# A nanobody against a response regulator from Aneurinibacillus migulanus

The nanobody covers a largely helical face of its target, a response regulator transcription factor from Aneurinibacillus migulanus, along with the neighbouring loops. This surface mixes aromatic and aliphatic side chains with histidines and lysines. The structures and binding effects described here may be plausible, but all are computed, not measured.

Target sequence: MSMYFNFSQYTVKYRSKILSLYPKEFILLHFLYLHQGQSFSREQLLDHVWKMESPSARTVDDYIYRLRKKFEK

Starting nanobody: QVQLQESGGGVVGPGGSLRLACAFSGRTSSIILLAWFRQTPGEERDFVAAIYDSTGFTSYGDFVEGRFTITRDNAKNTVNLQMNFLKPEDTADYYCAALLSLSIDDDEYYWGQGTQVTVSS

Numbering is sequential along each chain, with no antibody scheme applied. All mutations are in the binder. Each mutant is built on and compared with the reference, meaning the best design so far, which is initially the starting nanobody.

## I32->M, Y52->N and T55->L

With I32->M, Y52->N and T55->L, predicted affinity is far lower. In the reference, Y52 in CDR2 lies against target H30, F31 and L34 and hydrogen-bonds to H30 and the F31 backbone. Binder T55 hydrogen-bonds to target H35, while I32 in CDR1 touches target V49. Asparagine lacks the tyrosine ring and leucine lacks the threonine hydroxyl, so either loss could matter, but the mutant cannot be placed reliably on the target.

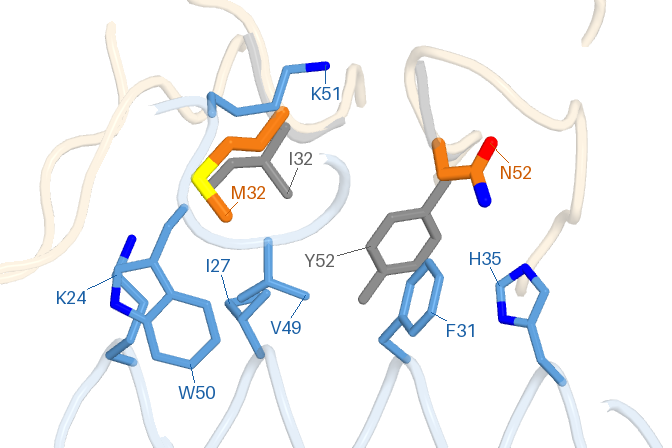
Y52->N and I32->M, laid onto the reference pose near target F31, H35 and V49, with old side chains gray, new ones orange and target residues blue. Only one of the repeated predictions is pictured each time, with dashes for its possible hydrogen bonds; a bond that most other predictions lack is treated as absent in the text.

## I32->Q, F57->K and L102->Y

The mutant carrying I32->Q, F57->K and L102->Y underperforms badly in silico. Polar side chains replace the hydrophobic ones that binder I32 sets against target V49, and F57 in CDR2 against target L34 and H35. L102 in CDR3 has no stable contact to lose. The new binding geometry is uncertain, leaving the cause open.

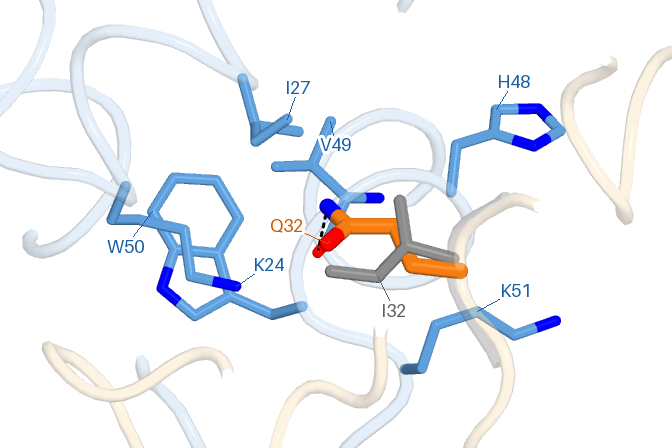
I32->Q beside target V49, W50 and K51.

## S54->A, F57->N and S59->M

Together, S54->A, F57->N and S59->M are expected to give a weaker binder. In the reference, these two CDR2 serines form hydrogen bonds, S54 to target H48 and S59 to target H30. Binder A54 still touches target H48 and M59 rests against target F7 and H30, but neither hydrogen-bonds. Binder N57 gains a hydrogen bond to target H35 while losing L34. The missing hydroxyls may outweigh the gains, although packing also shifts elsewhere.

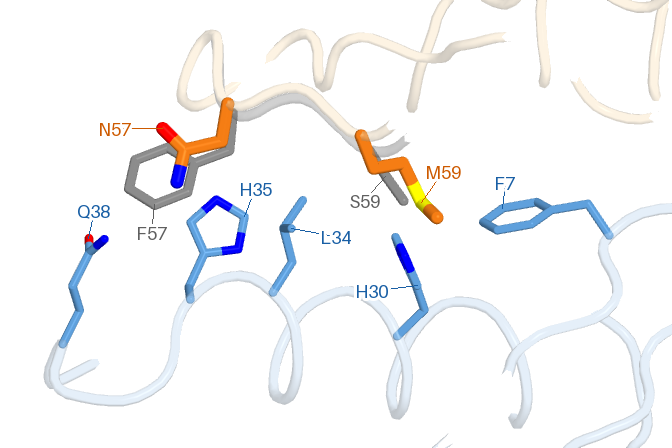
F57->N and S59->M with target F7, H30, L34 and H35.

## I31->E, T55->I and F57->L

Predicted affinity falls sharply with I31->E, T55->I and F57->L. I31 in CDR1 hydrogen-bonds to target K51 through its backbone, which glutamate could in principle also do. Isoleucine cannot reproduce a hydroxyl bond from binder T55 to target H35, and L57 offers a smaller surface than phenylalanine to target L34 and H35. No dependable model of the complex shows which change matters.

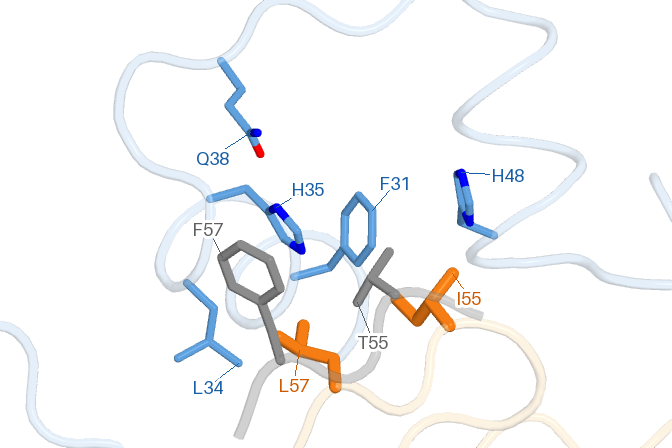
T55->I and F57->L near target F31, L34, H35 and H48.

## I31->E, Y52->Q and S59->F

A much weaker binder is expected from I31->E, Y52->Q and S59->F. Binder Y52 and S59 both hydrogen-bond to target H30 in the reference. The mutant removes the ring from one and swaps the hydroxyl of the other for a bulky phenyl group, while adding a charge in CDR1. Disruption around target H30 is a reasonable guess, though the new contacts are unresolved.

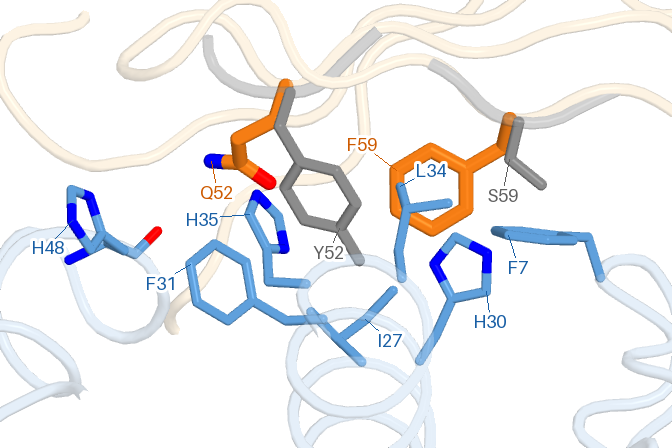
Y52->Q and S59->F, laid onto the reference pose, with target F7, H30, F31 and L34.

## S30->Y, Y52->Q and F57->D

Combining S30->Y, Y52->Q and F57->D gives a mutant that underperforms by a wide margin in silico. S30 in CDR1 only grazes target K51, whereas binder Y52 and F57 cover the target helix from H30 to H35. No convincing bound arrangement emerges, perhaps because an amide and a carboxylate are poor substitutes for rings beside target F31 and L34.

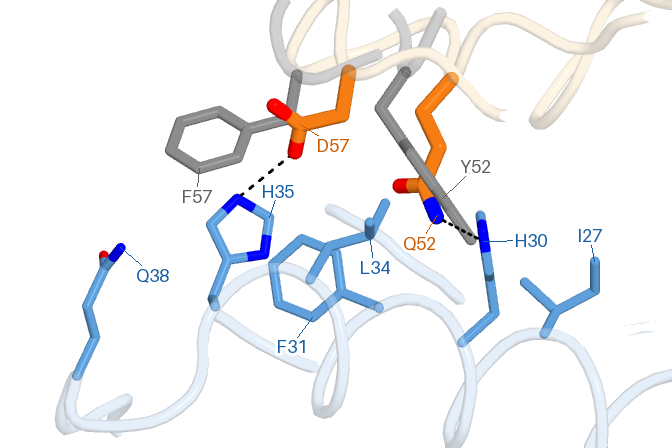
Y52->Q and F57->D facing target H30, F31, L34 and H35.

## S30->G, S54->K and F57->M

Predicted affinity is about unchanged by S30->G, S54->K and F57->M, so the starting design remains the reference. Binder K54 gives up serine's hydrogen bond to target H48 and forms a salt bridge with target D47, but also approaches the like charge of target K51. Binder M57 preserves contact with target L34 and H35, and G30 stays peripheral. Gains and costs may simply cancel.

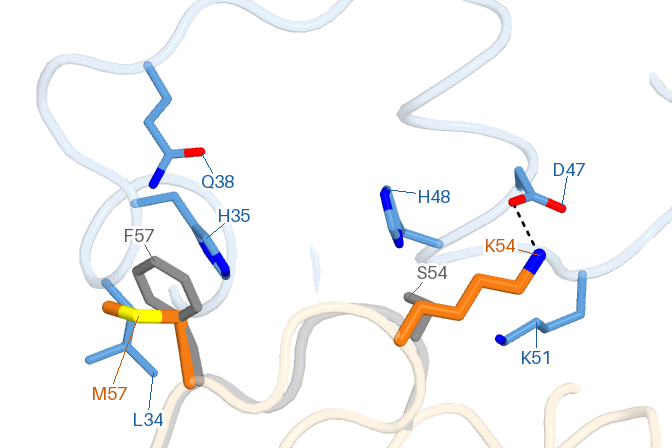
S54->K and F57->M with target L34, H35, D47, H48 and K51.

## L99->Y, L102->W and D106->S

The CDR3 mutations L99->Y, L102->W and D106->S are expected to weaken binding greatly. Binder L99 makes an aliphatic contact with target I27, while L102 has no steady partner and D106 only brushes target K24. The larger aromatics might crowd the interface or reshape the loop, but there is no trustworthy complex against which to check this.

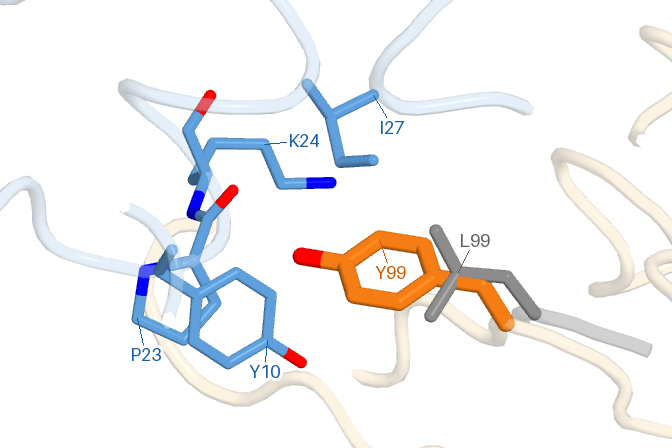
L99->Y among target Y10, P23, K24 and I27.

## I31->M, Y52->V and D105->M

After I31->M, Y52->V and D105->M, predicted affinity is much lower. Valine is hydrophobic but has neither the reach nor the hydroxyl that binder Y52 brings to target H30, F31 and L34. Methionine is also a poor replacement for D105 in CDR3, which hydrogen-bonds to target Y63. Either could contribute, and with the mutant's placement uncertain, so could the CDR1 change.

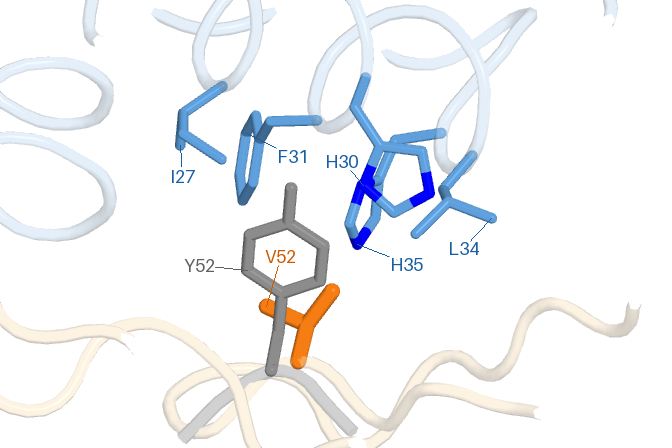
Y52->V opposite target H30, F31 and L34.

## S54->K, F57->G and D105->E

The mutant with S54->K, F57->G and D105->E outperforms the reference in silico and takes its place. Binder K54 again forms a salt bridge with target D47, touching H48 and lying near K51. Binder G57 gives up nearly all contact with target L34 and H35, and E105 loses aspartate's hydrogen bond to target Y63. The bond from binder Y52 to the target F31 backbone also disappears.

These contacts, mostly losses, do not explain the improvement. Nor can K54 take sole credit, since it also appears in the earlier neutral mutant. The result does show that position 57 can do without a ring.

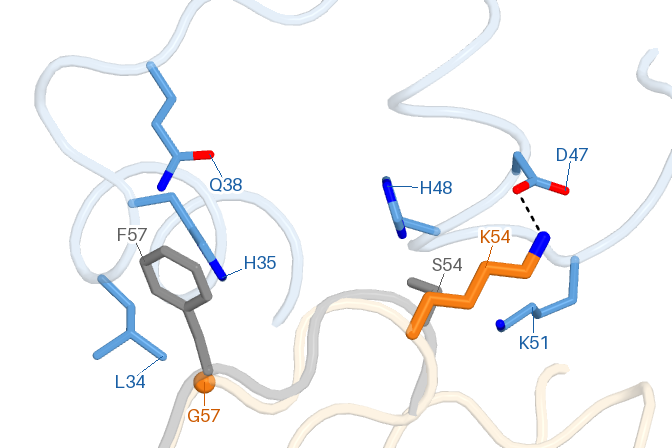
S54->K and F57->G with target L34, H35, D47, H48 and K51.

## T55->I, S59->H and Y109->K

T55->I, S59->H and Y109->K yield what is expected to be a far weaker binder. Binder I55 extends its packing to target F40 and H48 but loses the hydrogen bond to H35. Similarly, binder H59 leans on target F7 and H30 without serine's hydrogen bond. K109 in CDR3 meets target Y10, which the tyrosine only skims. Extra packing seems not to compensate for the lost polar contacts.

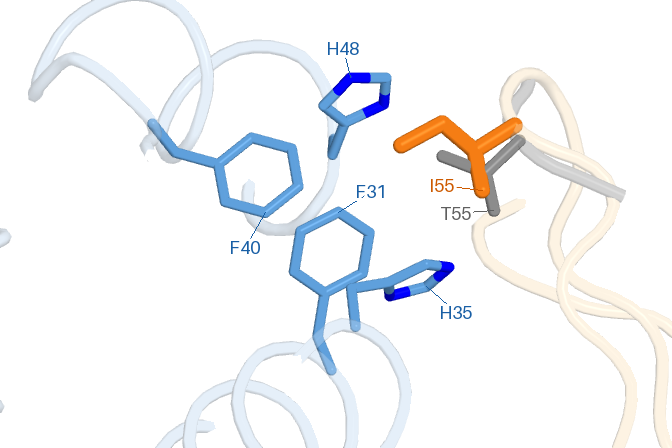
T55->I among target F31, H35, F40 and H48.

## Y52->H, T55->N and D106->W

In silico, the combination of Y52->H, T55->N and D106->W underperforms heavily. Histidine and asparagine can both hydrogen-bond, but their shapes may not match the fit of binder Y52 and T55 against target H30, F31 and H35. Tryptophan adds bulk at a position that hardly reaches target K24. The mutant has no well-defined binding mode to separate these effects.

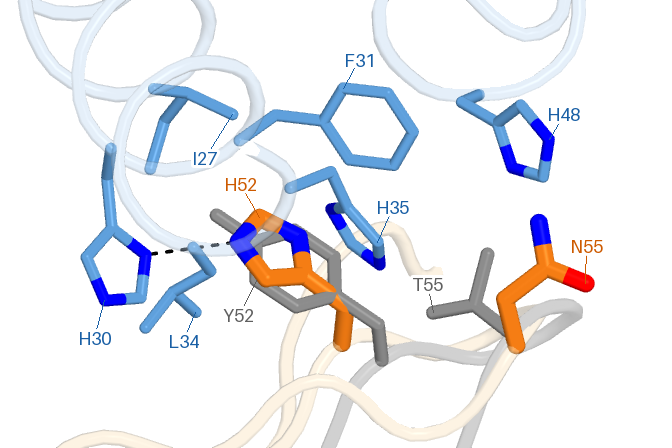
Y52->H and T55->N beside target H30, F31, L34 and H35.

## I31->T, S59->M and E105->F

Predicted affinity drops steeply with I31->T, S59->M and E105->F. Binder T31 retains the backbone bond to target K51, and F105, like the glutamate, makes only glancing contact with target K24 and Y63. The clearest loss is at binder M59, which again trades the hydrogen bond to target H30 for packing against F7 and H30. This suggests a preference for serine, though removing the charge at 105 could also count.

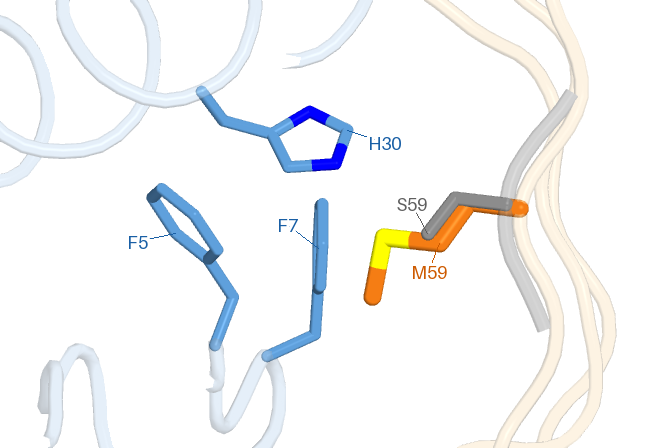
S59->M next to target F5, F7 and H30.

## T58->A, S103->G, D106->S and D107->V

A stronger binder is expected from T58->A, S103->G, D106->S and D107->V, and all four are carried forward. In CDR3, G103 makes a backbone hydrogen bond to target K24 that the serine lacks, possibly because glycine allows more backbone conformations. Binder V107 loses aspartate's salt bridge to target K24 but stays against P23 and K24, whose hydrocarbon portions may suit valine. Binder A58 and S106 remain marginal.

Elsewhere, binder Y52 regains its bond to the target F31 backbone, binder Y109 bonds to the target F7 backbone, and binder S29 meets target M52. Framework E44 loses its bond to target Q9. No single mutation can be credited.

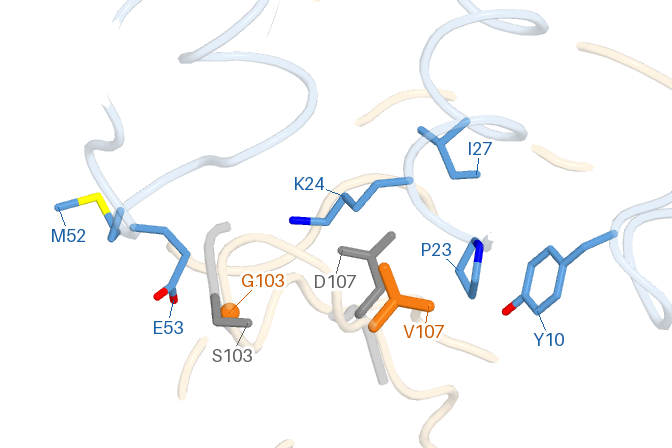
D107->V and S103->G near target P23, K24, M52 and E53.

## S29->K, L102->I and I104->V

Predicted affinity is higher with S29->K, L102->I and I104->V, making this mutant the reference. K29 in CDR1 lies against target M52 as the serine does, and binder I102 remains at the fringe of target E53. Binder V104 keeps both the backbone bond to target W50 and the contact with P55. With the partners unchanged, the contacts offer no explanation for the gain.

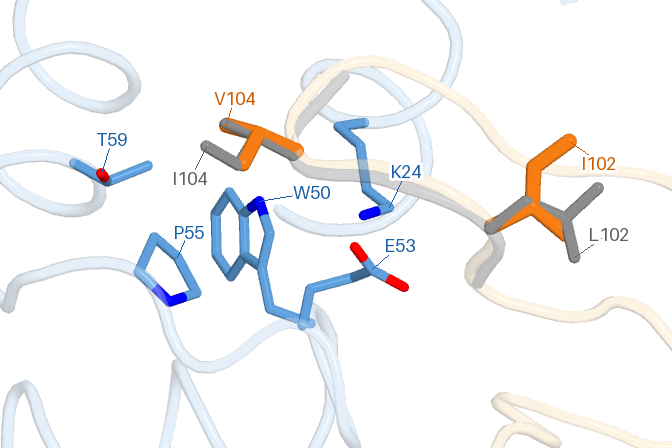
I104->V and L102->I with target W50, E53 and P55.

## Y52->L, G57->L and G103->N

The mutant bearing Y52->L, G57->L and G103->N greatly underperforms in silico. Leucine's side chain cannot form the hydrogen bonds of binder Y52 to target H30 and F31. Both glycines also acquire side chains, one beside target L34 and H35, the other where the binder backbone bonds to target K24. Lost bonds and a stiffer loop are possible causes, but the complex is too uncertain to confirm either.

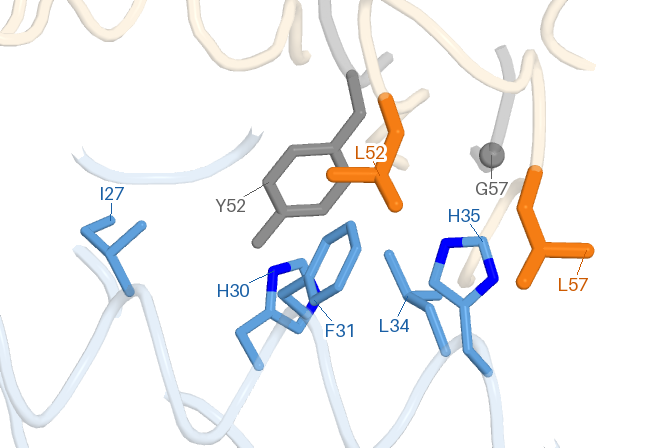
Y52->L and G57->L alongside target H30, F31, L34 and H35.

## The resulting design

The best design is the reference established by S29->K, L102->I and I104->V. It also carries S54->K, F57->G, T58->A, S103->G, D105->E, D106->S and D107->V. Its predicted affinity is far higher than that of the starting nanobody, and its interface is modelled with confidence.

Final sequence: QVQLQESGGGVVGPGGSLRLACAFSGRTKSIILLAWFRQTPGEERDFVAAIYDKTGGASYGDFVEGRFTITRDNAKNTVNLQMNFLKPEDTADYYCAALLSIGVESVEYYWGQGTQVTVSS

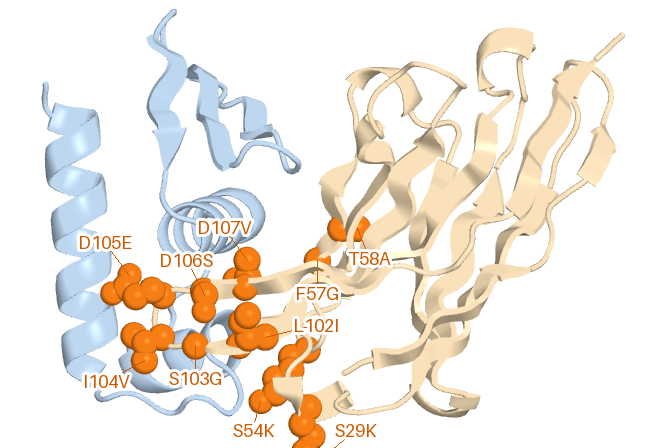
The whole final complex, with the target pale blue, the binder pale orange and side chains that differ from the start as orange spheres.

## What this target wants from a binder

Against target H30, F31, L34 and H35, the predictions favor hydroxyl-bearing CDR2 residues: tyrosine at 52 for both ring packing and hydrogen bonds, threonine at 55 and serine at 59. Every mutant replacing any of these underperforms in silico, though each also carries other mutations. Binder position 57 can be as small as glycine. Position 54 accepts lysine, although its salt bridge to target D47 is absent from the final model.

Around target V49, W50 and K51, the favored design uses hydrophobic I32, acidic D53 for a salt bridge to target K51, and hydrogen bonds from S101 and the backbones of I31 and V104. It meets target P23, K24 and I27 with aliphatic L99 and V107 and the backbone of G103. In the final model, binder E105 also hydrogen-bonds to target Y63 and pairs with R66, while binder F47 and Y109 engage target F7.

The predictions argue against trading the CDR2 hydrogen bonds for extra packing and, on thinner evidence, against replacing binder I32 or putting large aromatics at binder positions 99, 102, 105 and 106.